# Mutating a minibinder against an anti-sigma factor antagonist

The target is a bacterial anti-sigma factor antagonist.

Target sequence: MNVQERTYDDIVLIKLDIDRATIKDAEQLKKIFYAKIEQGFKKVIIDLSKVDFIDSTFLGVLVSALKRTINQGGDLKLVGLRQNVRAMFELTRLHRVFEVYTDNNSAINSFK

Starting binder: DFILLQVFILFLLLSKDEEQMKKAFEFYEEFMKSGDPEKSVREMIKKAAEVTGVSEEEIKKRLN

The predicted pose of the binder on its target:
Amino acid sequence: MNVQERTYDDIVLIKLDIDRATIKDAEQLKKIFYAKIEQGFKKVIIDLSKVDFIDSTFLGVLVSALKRTINQGGDLKLVGLRQNVRAMFELTRLHRVFEVYTDNNSAINSFK
Amino acid sequence: DFILLQVFILFLLLSKDEEQMKKAFEFYEEFMKSGDPEKSVREMIKKAAEVTGVSEEEIKKRLN
Repeated sequence: MNVQERTYDDIVLIKLDIDRATIKDAEQLKKIFYAKIEQGFKKVIIDLSKVDFIDSTFLGVLVSALKRTINQGGDLKLVGLRQNVRAMFELTRLHRVFEVYTDNNSAINSFK
Repeated sequence: DFILLQVFILFLLLSKDEEQMKKAFEFYEEFMKSGDPEKSVREMIKKAAEVTGVSEEEIKKRLN
């Protein structure tokens, strides 16, 4: 799985450079996420702007990551829900649970 | 099909710790293999209630 990581002060942005996110990608994202939590990051952005499809397992990992981040006094926000992915979030009502932004700057500024 | 996914996500949202979320994944995988979608949904709601302590009535209410 191709992943790009960037930091902005105390915010970590994890961009998934893949078009389909499945169980193998979910396991790798989970490892990257936990490593950032152990490094002390509490403000996480996951950029899905290149992702055309997610399966149910990947969706579950996103929910688990959100809950872990909140339990540590932080937050997890999303960038770039493309049409097929957005439909999955609407089906599961997760559009009401996650803060979703159209671009990285908006998500970064939401923490300020 | 979609209802089972919705119950799975709600189960995760109601979970209080990593152990409860792990059970949500395990039961979802189990019930996805069933050939009886209505039974799978009923069983998943039952397991969500047992594990999280949230009543089946409250879970059904939140799914609407």

All structures and effects on binding here are a model's predictions, presumably reasonable guesses but not measurements.

Mutant 1. Does N64Q damage the interface between binder and target? Prediction: No, it likely benefits binding. The binder's last residue makes a backbone hydrogen bond with target Arg93 as either asparagine or the longer glutamine, so the contacts don't explain the gain. This mutant becomes the incumbent, the best design so far and the base for further mutations.

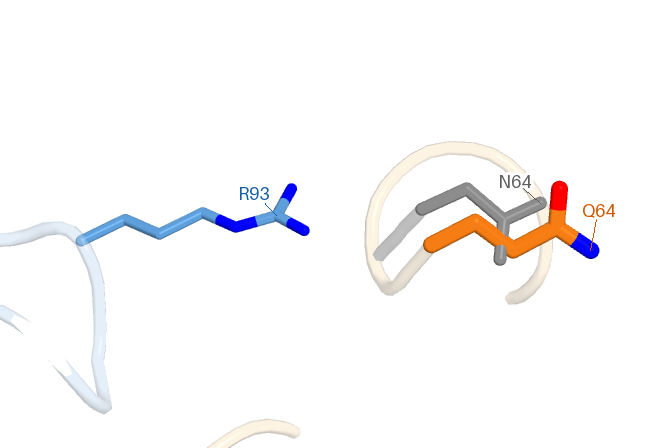
N64Q beside target Arg93, with the old side chain gray, the new one orange and the target residue blue. Throughout, dashed lines are the polar contacts of just the one model drawn; some don't hold up in repeat predictions, and the text doesn't count them.

Mutant 2. Would Y28H bind more weakly than the incumbent, or more strongly? Prediction: Much more strongly, most likely. In the binder's second helix, histidine rests against target Ser56 and hydrogen-bonds to it, just as tyrosine does. The smaller ring may simply fit better. Y28H is carried forward.

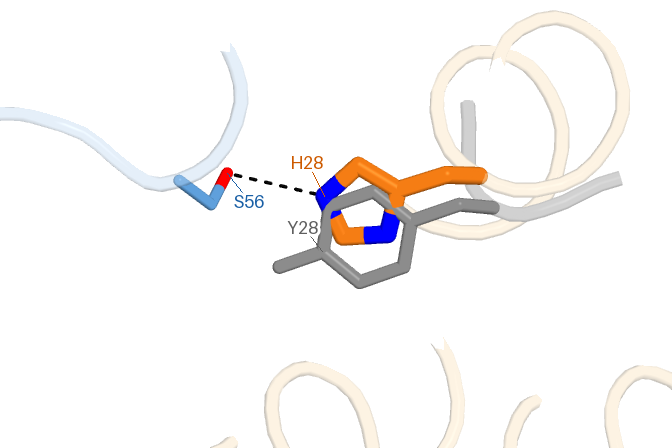
Y28H beside target Ser56.

Mutant 3. How is binding affected by L12Y? Prediction: Very negatively. Leu12, in the binder's first helix, lies against target Gly60 and Val63, and with tyrosine no reliable complex emerges. Glycine lets helices approach closely, probably leaving too little room for a large ring. Leucine stays.

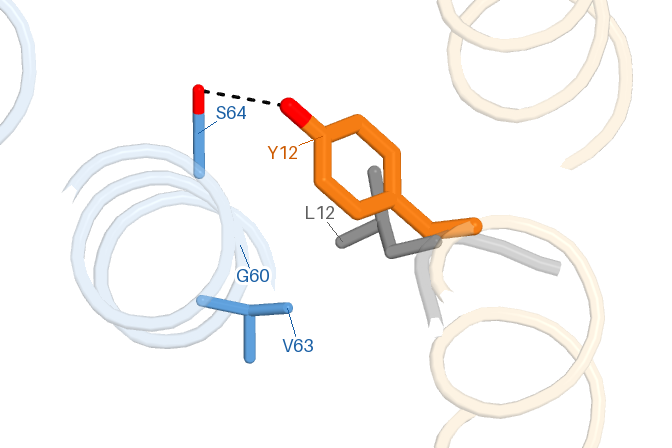
L12Y with target Gly60, Val63 and Ser64.

Mutant 4. Does I3S+M21E+K60R improve recognition of the target? Prediction: Yes, recognition improves. Binder Met21 leans on target Ser64 and Lys67, whereas glutamate hydrogen-bonds to the serine and forms a salt bridge with the lysine while still lying against it. Binder positions 3 and 60 make no lasting contact. Elsewhere, the binder loses Phe2's contact with target Leu91 and Leu13's backbone hydrogen bond with target Lys67. The polar match plausibly helps, though no mutation is isolated. All three join the incumbent.

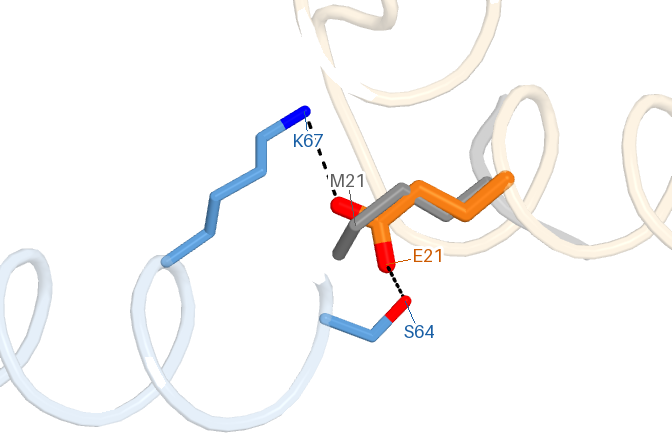
M21E with target Ser64 and Lys67.

Mutant 5. Does L5A damage the interface? Prediction: No, binding likely holds. Binder Leu5 nestles against target Ser56, Met88 and Thr92, which alanine hardly reaches, so that packing seems dispensable. With no gain, the incumbent stands.

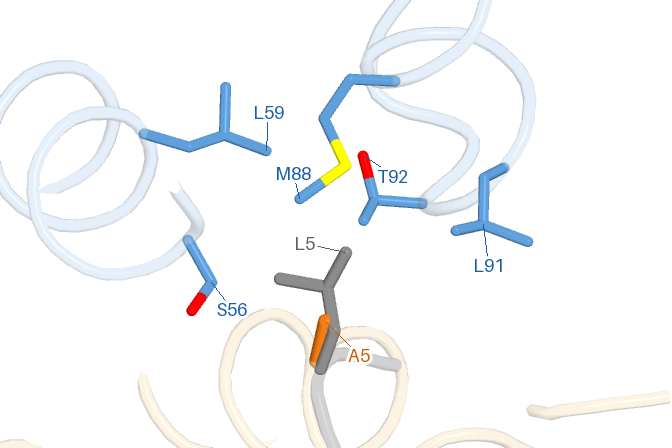
L5A among target Ser56, Leu59, Met88, Leu91 and Thr92.

Mutant 6. Would R62N weaken or strengthen binding? Prediction: Probably neither. This position in the binder's fourth helix keeps its backbone hydrogen bond with target Arg93, which apparently needs neither arginine's length nor its charge. The mutation is set aside.

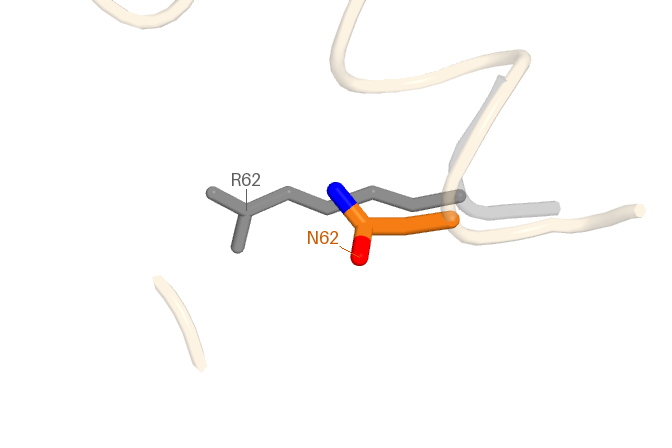
R62N, with no target residue near enough to draw.

Mutant 7. How is binding affected by S15E+F25Q+H28S? Prediction: Very negatively. In the incumbent, Ser15 has a backbone hydrogen bond with target Lys67, Phe25 covers target Thr57, Gly60 and Val61, and His28 bonds to target Ser56. The mutant cannot be placed with confidence and is dropped. Losing both rings may strip the second helix of its packing, but the blame can't be divided.

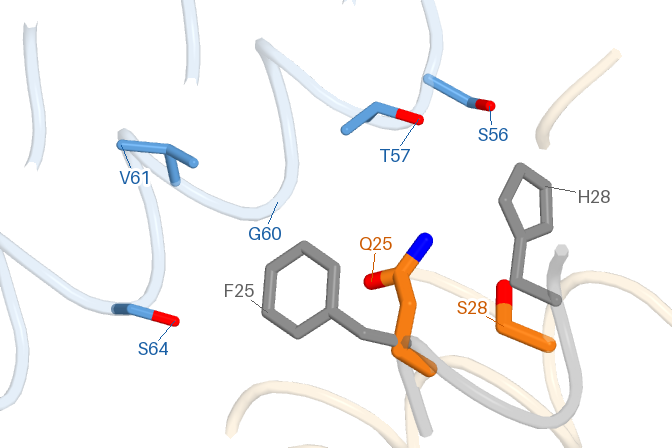
F25Q+H28S with target Ser56, Thr57, Gly60, Val61 and Ser64.

Mutant 8. Does L12F+L13K+E21N improve recognition? Prediction: No, recognition worsens sharply. No trustworthy binding mode remains. Phenylalanine may crowd target Gly60, lysine brings charge to where binder Leu13 meets the nonpolar target Val63 and Leu94, and asparagine cannot form a salt bridge with target Lys67. Any of these could contribute, and none is kept.

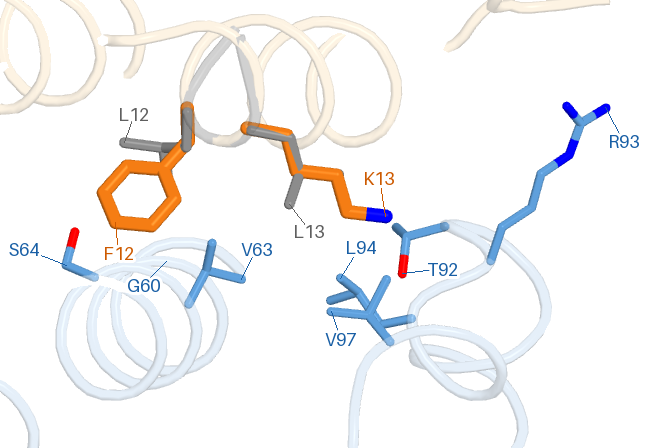
L12F+L13K laid onto the incumbent's pose, with target Gly60, Val63, Ser64, Leu94 and neighbors.

Mutant 9. Does Q64N harm the interface? Prediction: No, binding likely holds. The backbone hydrogen bond with target Arg93 persists. Undoing the first mutation costs nothing evident here, so glutamine's advantage may depend on the surrounding sequence. The binder keeps Gln64.

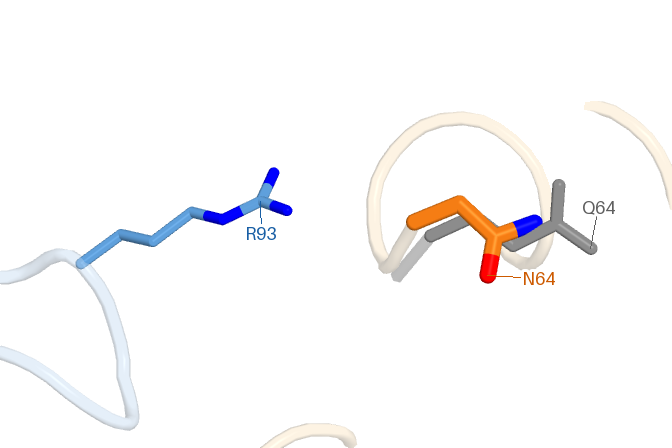
Q64N beside target Arg93.

Mutant 10. Would L13W+S15Q+E21D bind more weakly than the incumbent, or more strongly? Prediction: More weakly, most likely. On the target, tryptophan keeps Val63 and trades Leu94 for Leu66, Lys67 and Val97. Glutamine preserves the backbone bond with target Lys67, while aspartate keeps glutamate's polar bonds but no longer lies along that lysine. Binder Lys16 and Glu18 also gain contacts, a reminder that new contacts need not mean a better fit. The incumbent stays.

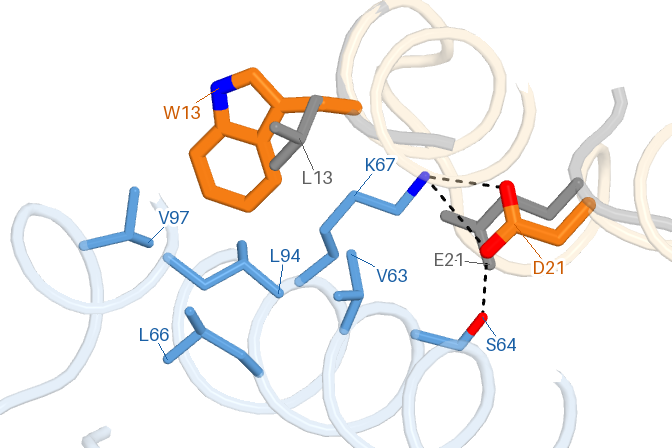
L13W+E21D with target Val63, Ser64, Leu66, Lys67, Leu94 and Val97.

Mutant 11. How is binding affected by L5N? Prediction: Negatively. Asparagine hydrogen-bonds to target Ser56 but gives up target Met88 and Thr92. Since alanine is tolerated, the likely cost is burying a polar amide, more than losing leucine's bulk. Leucine remains.

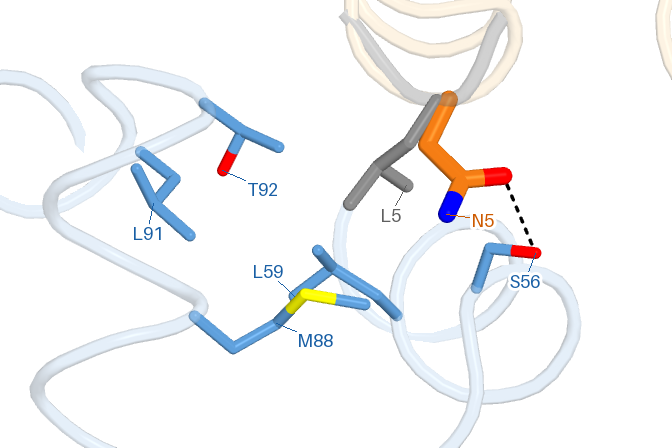
L5N among target Ser56, Leu59, Met88, Leu91 and Thr92.

Mutant 12. Does F8Y improve recognition? Prediction: No, recognition worsens. Phe8, in the binder's first helix, sits on target Gly60, while tyrosine only grazes it and target Ser56. Binder Phe25 also loses target Gly60 and Val61, and binder His28 loses its hydrogen bond. The added hydroxyl seems to unsettle the whole cluster, and phenylalanine stays.

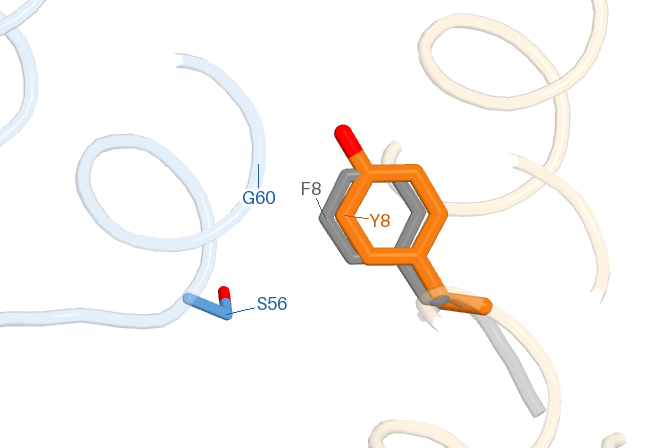
F8Y with target Ser56 and Gly60.

Mutant 13. Does S15A+E18P+R62L damage the interface? Prediction: No, binding likely holds. Alanine and leucine retain the backbone bonds with target Lys67 and Arg93, respectively. Proline removes binder Glu18's salt bridge with target Arg68, which suggests that this pair contributes little. The incumbent is unchanged.

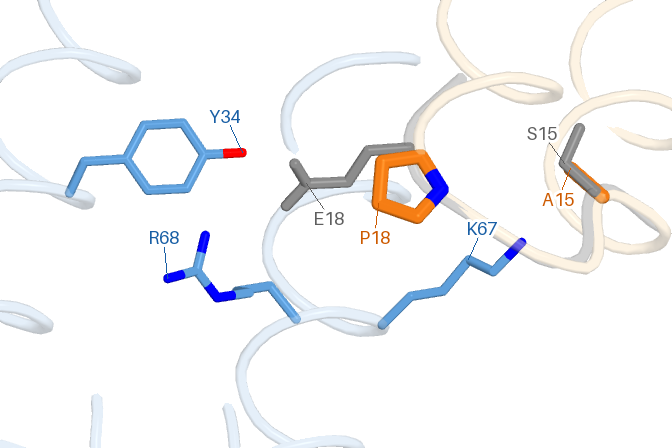
S15A+E18P with target Tyr34, Lys67 and Arg68.

Mutant 14. Would F2I+S15A+Q64N weaken or strengthen binding? Prediction: Probably neither; it is roughly equal. Binder position 2 has no stable partner either way, and positions 15 and 64 keep their backbone bonds with target Lys67 and Arg93. Such bonds can survive a change of side chain. Nothing is adopted.

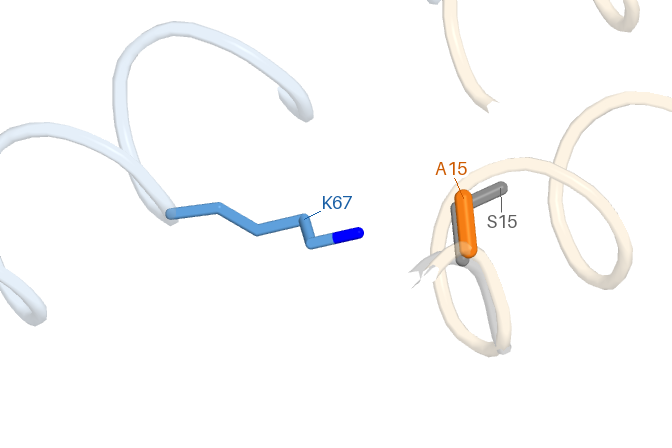
S15A beside target Lys67.

Mutant 15. How is binding affected by F2I alone? Prediction: It isn't, really. Neither hydrophobic side chain settles against the target from the binder's opening loop, so phenylalanine stays.

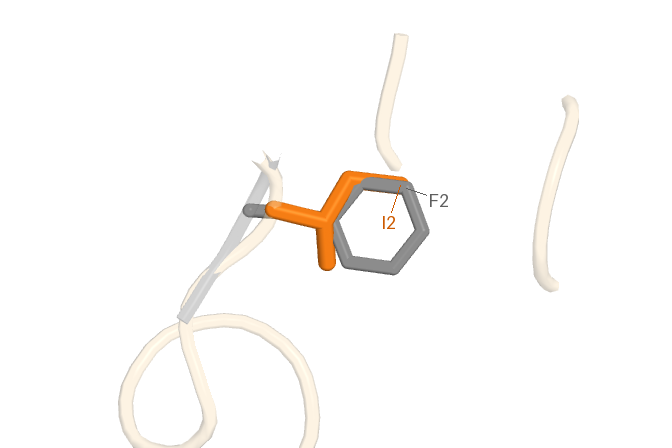
F2I, with no target residue within drawing range.

Mutant 16. Does S15W+E21D+E29Y improve recognition? Prediction: No, it becomes far worse. Tryptophan retains the backbone bond with target Lys67. Aspartate again bonds to target Ser64 and Lys67 but loses the packing against the lysine. Binder position 29 stays out of contact, and binder Glu18 gains packing against target Arg68. The shorter acid or the bulky tryptophan may hurt, but the contacts don't explain so large a drop. The mutant is discarded.

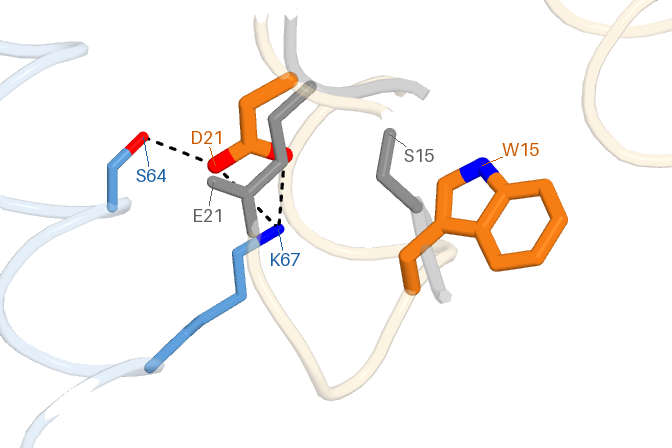
S15W+E21D with target Ser64 and Lys67.

Mutant 17. Does F8L+S15E+E21Y damage the interface? Prediction: Yes, binding likely suffers badly. No dependable complex is modelled. The mutations remove the ring over target Gly60 and the acid paired with target Lys67, and add a charge to the binder's nearby loop. Their effects can't be separated, and the incumbent stands.

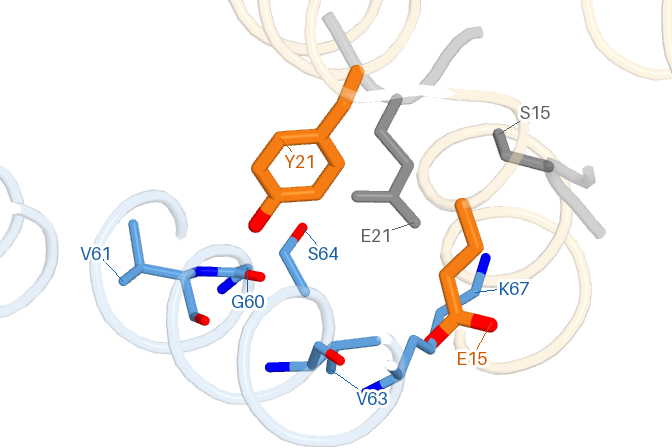
S15E+E21Y laid onto the incumbent's pose, with target Gly60, Val61, Val63, Ser64 and Lys67.

Mutant 18. Would K22E bind more weakly or more strongly? Prediction: Probably neither. Position 22, in the binder's second helix, makes no persistent target contact with either charge, which likely explains the indifference. Lysine stays.

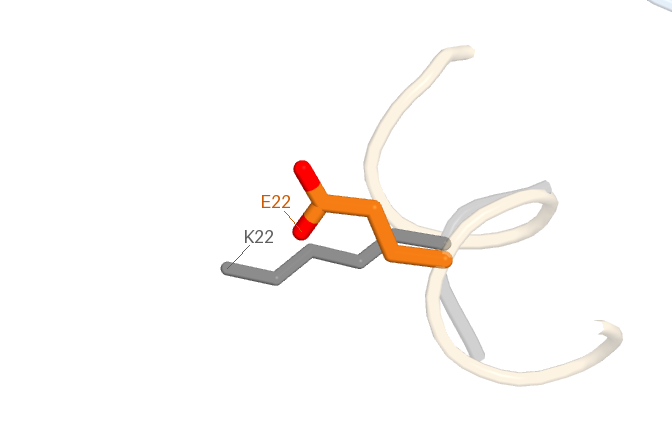
K22E, with no target residue close enough to show.

Mutant 19. How is binding affected by E18D? Prediction: Hardly at all. The shorter aspartate only brushes target Arg68, again suggesting that glutamate's salt bridge is optional. The mutation is not kept.

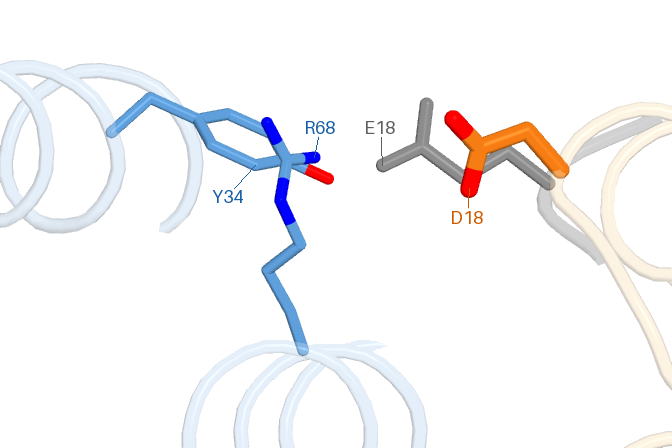
E18D with target Tyr34 and Arg68.

The best design overall is mutant 4, which carries I3S+M21E+Y28H+K60R+N64Q. Its interface is confidently modelled, and it is predicted to bind far better than the starting design.

Final binder: DFSLLQVFILFLLLSKDEEQEKKAFEFHEEFMKSGDPEKSVREMIKKAAEVTGVSEEEIRKRLQ

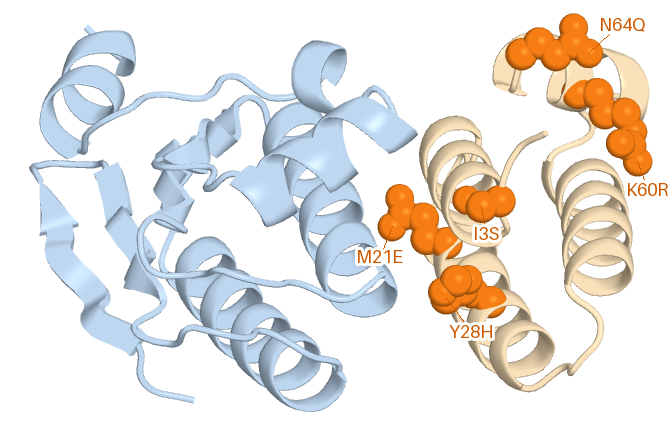
The final complex, with the target pale blue, the binder pale orange and the mutated side chains as orange spheres.

The predictions favor a binder that lays a hydrophobic face across the target helix around Gly60 and Val63. Binder Phe8, Ile9, Leu12, Leu13 and Phe25 supply that face, and Gln6 hydrogen-bonds to the backbone of target Leu91, though binder positions 6 and 9 are untested. Binder position 5 appears to want a nonpolar side chain, even a small one.

Beside this core, the clearest predicted gain comes from histidine at binder position 28, facing target Ser56. Glutamate at binder position 21 suits target Ser64 and Lys67, and every mutant that replaces it fares worse, although always with other mutations present. Binder positions 2, 18, 22, 62 and 64 look forgiving, and position 15 accepts alanine.

The predictions argue against tyrosine at binder positions 8 and 12, close to target Gly60, and against asparagine at position 5. With less certainty, they also discourage charge or extra bulk at binder positions 13 and 15, and removing the rings at 25 and 28 together.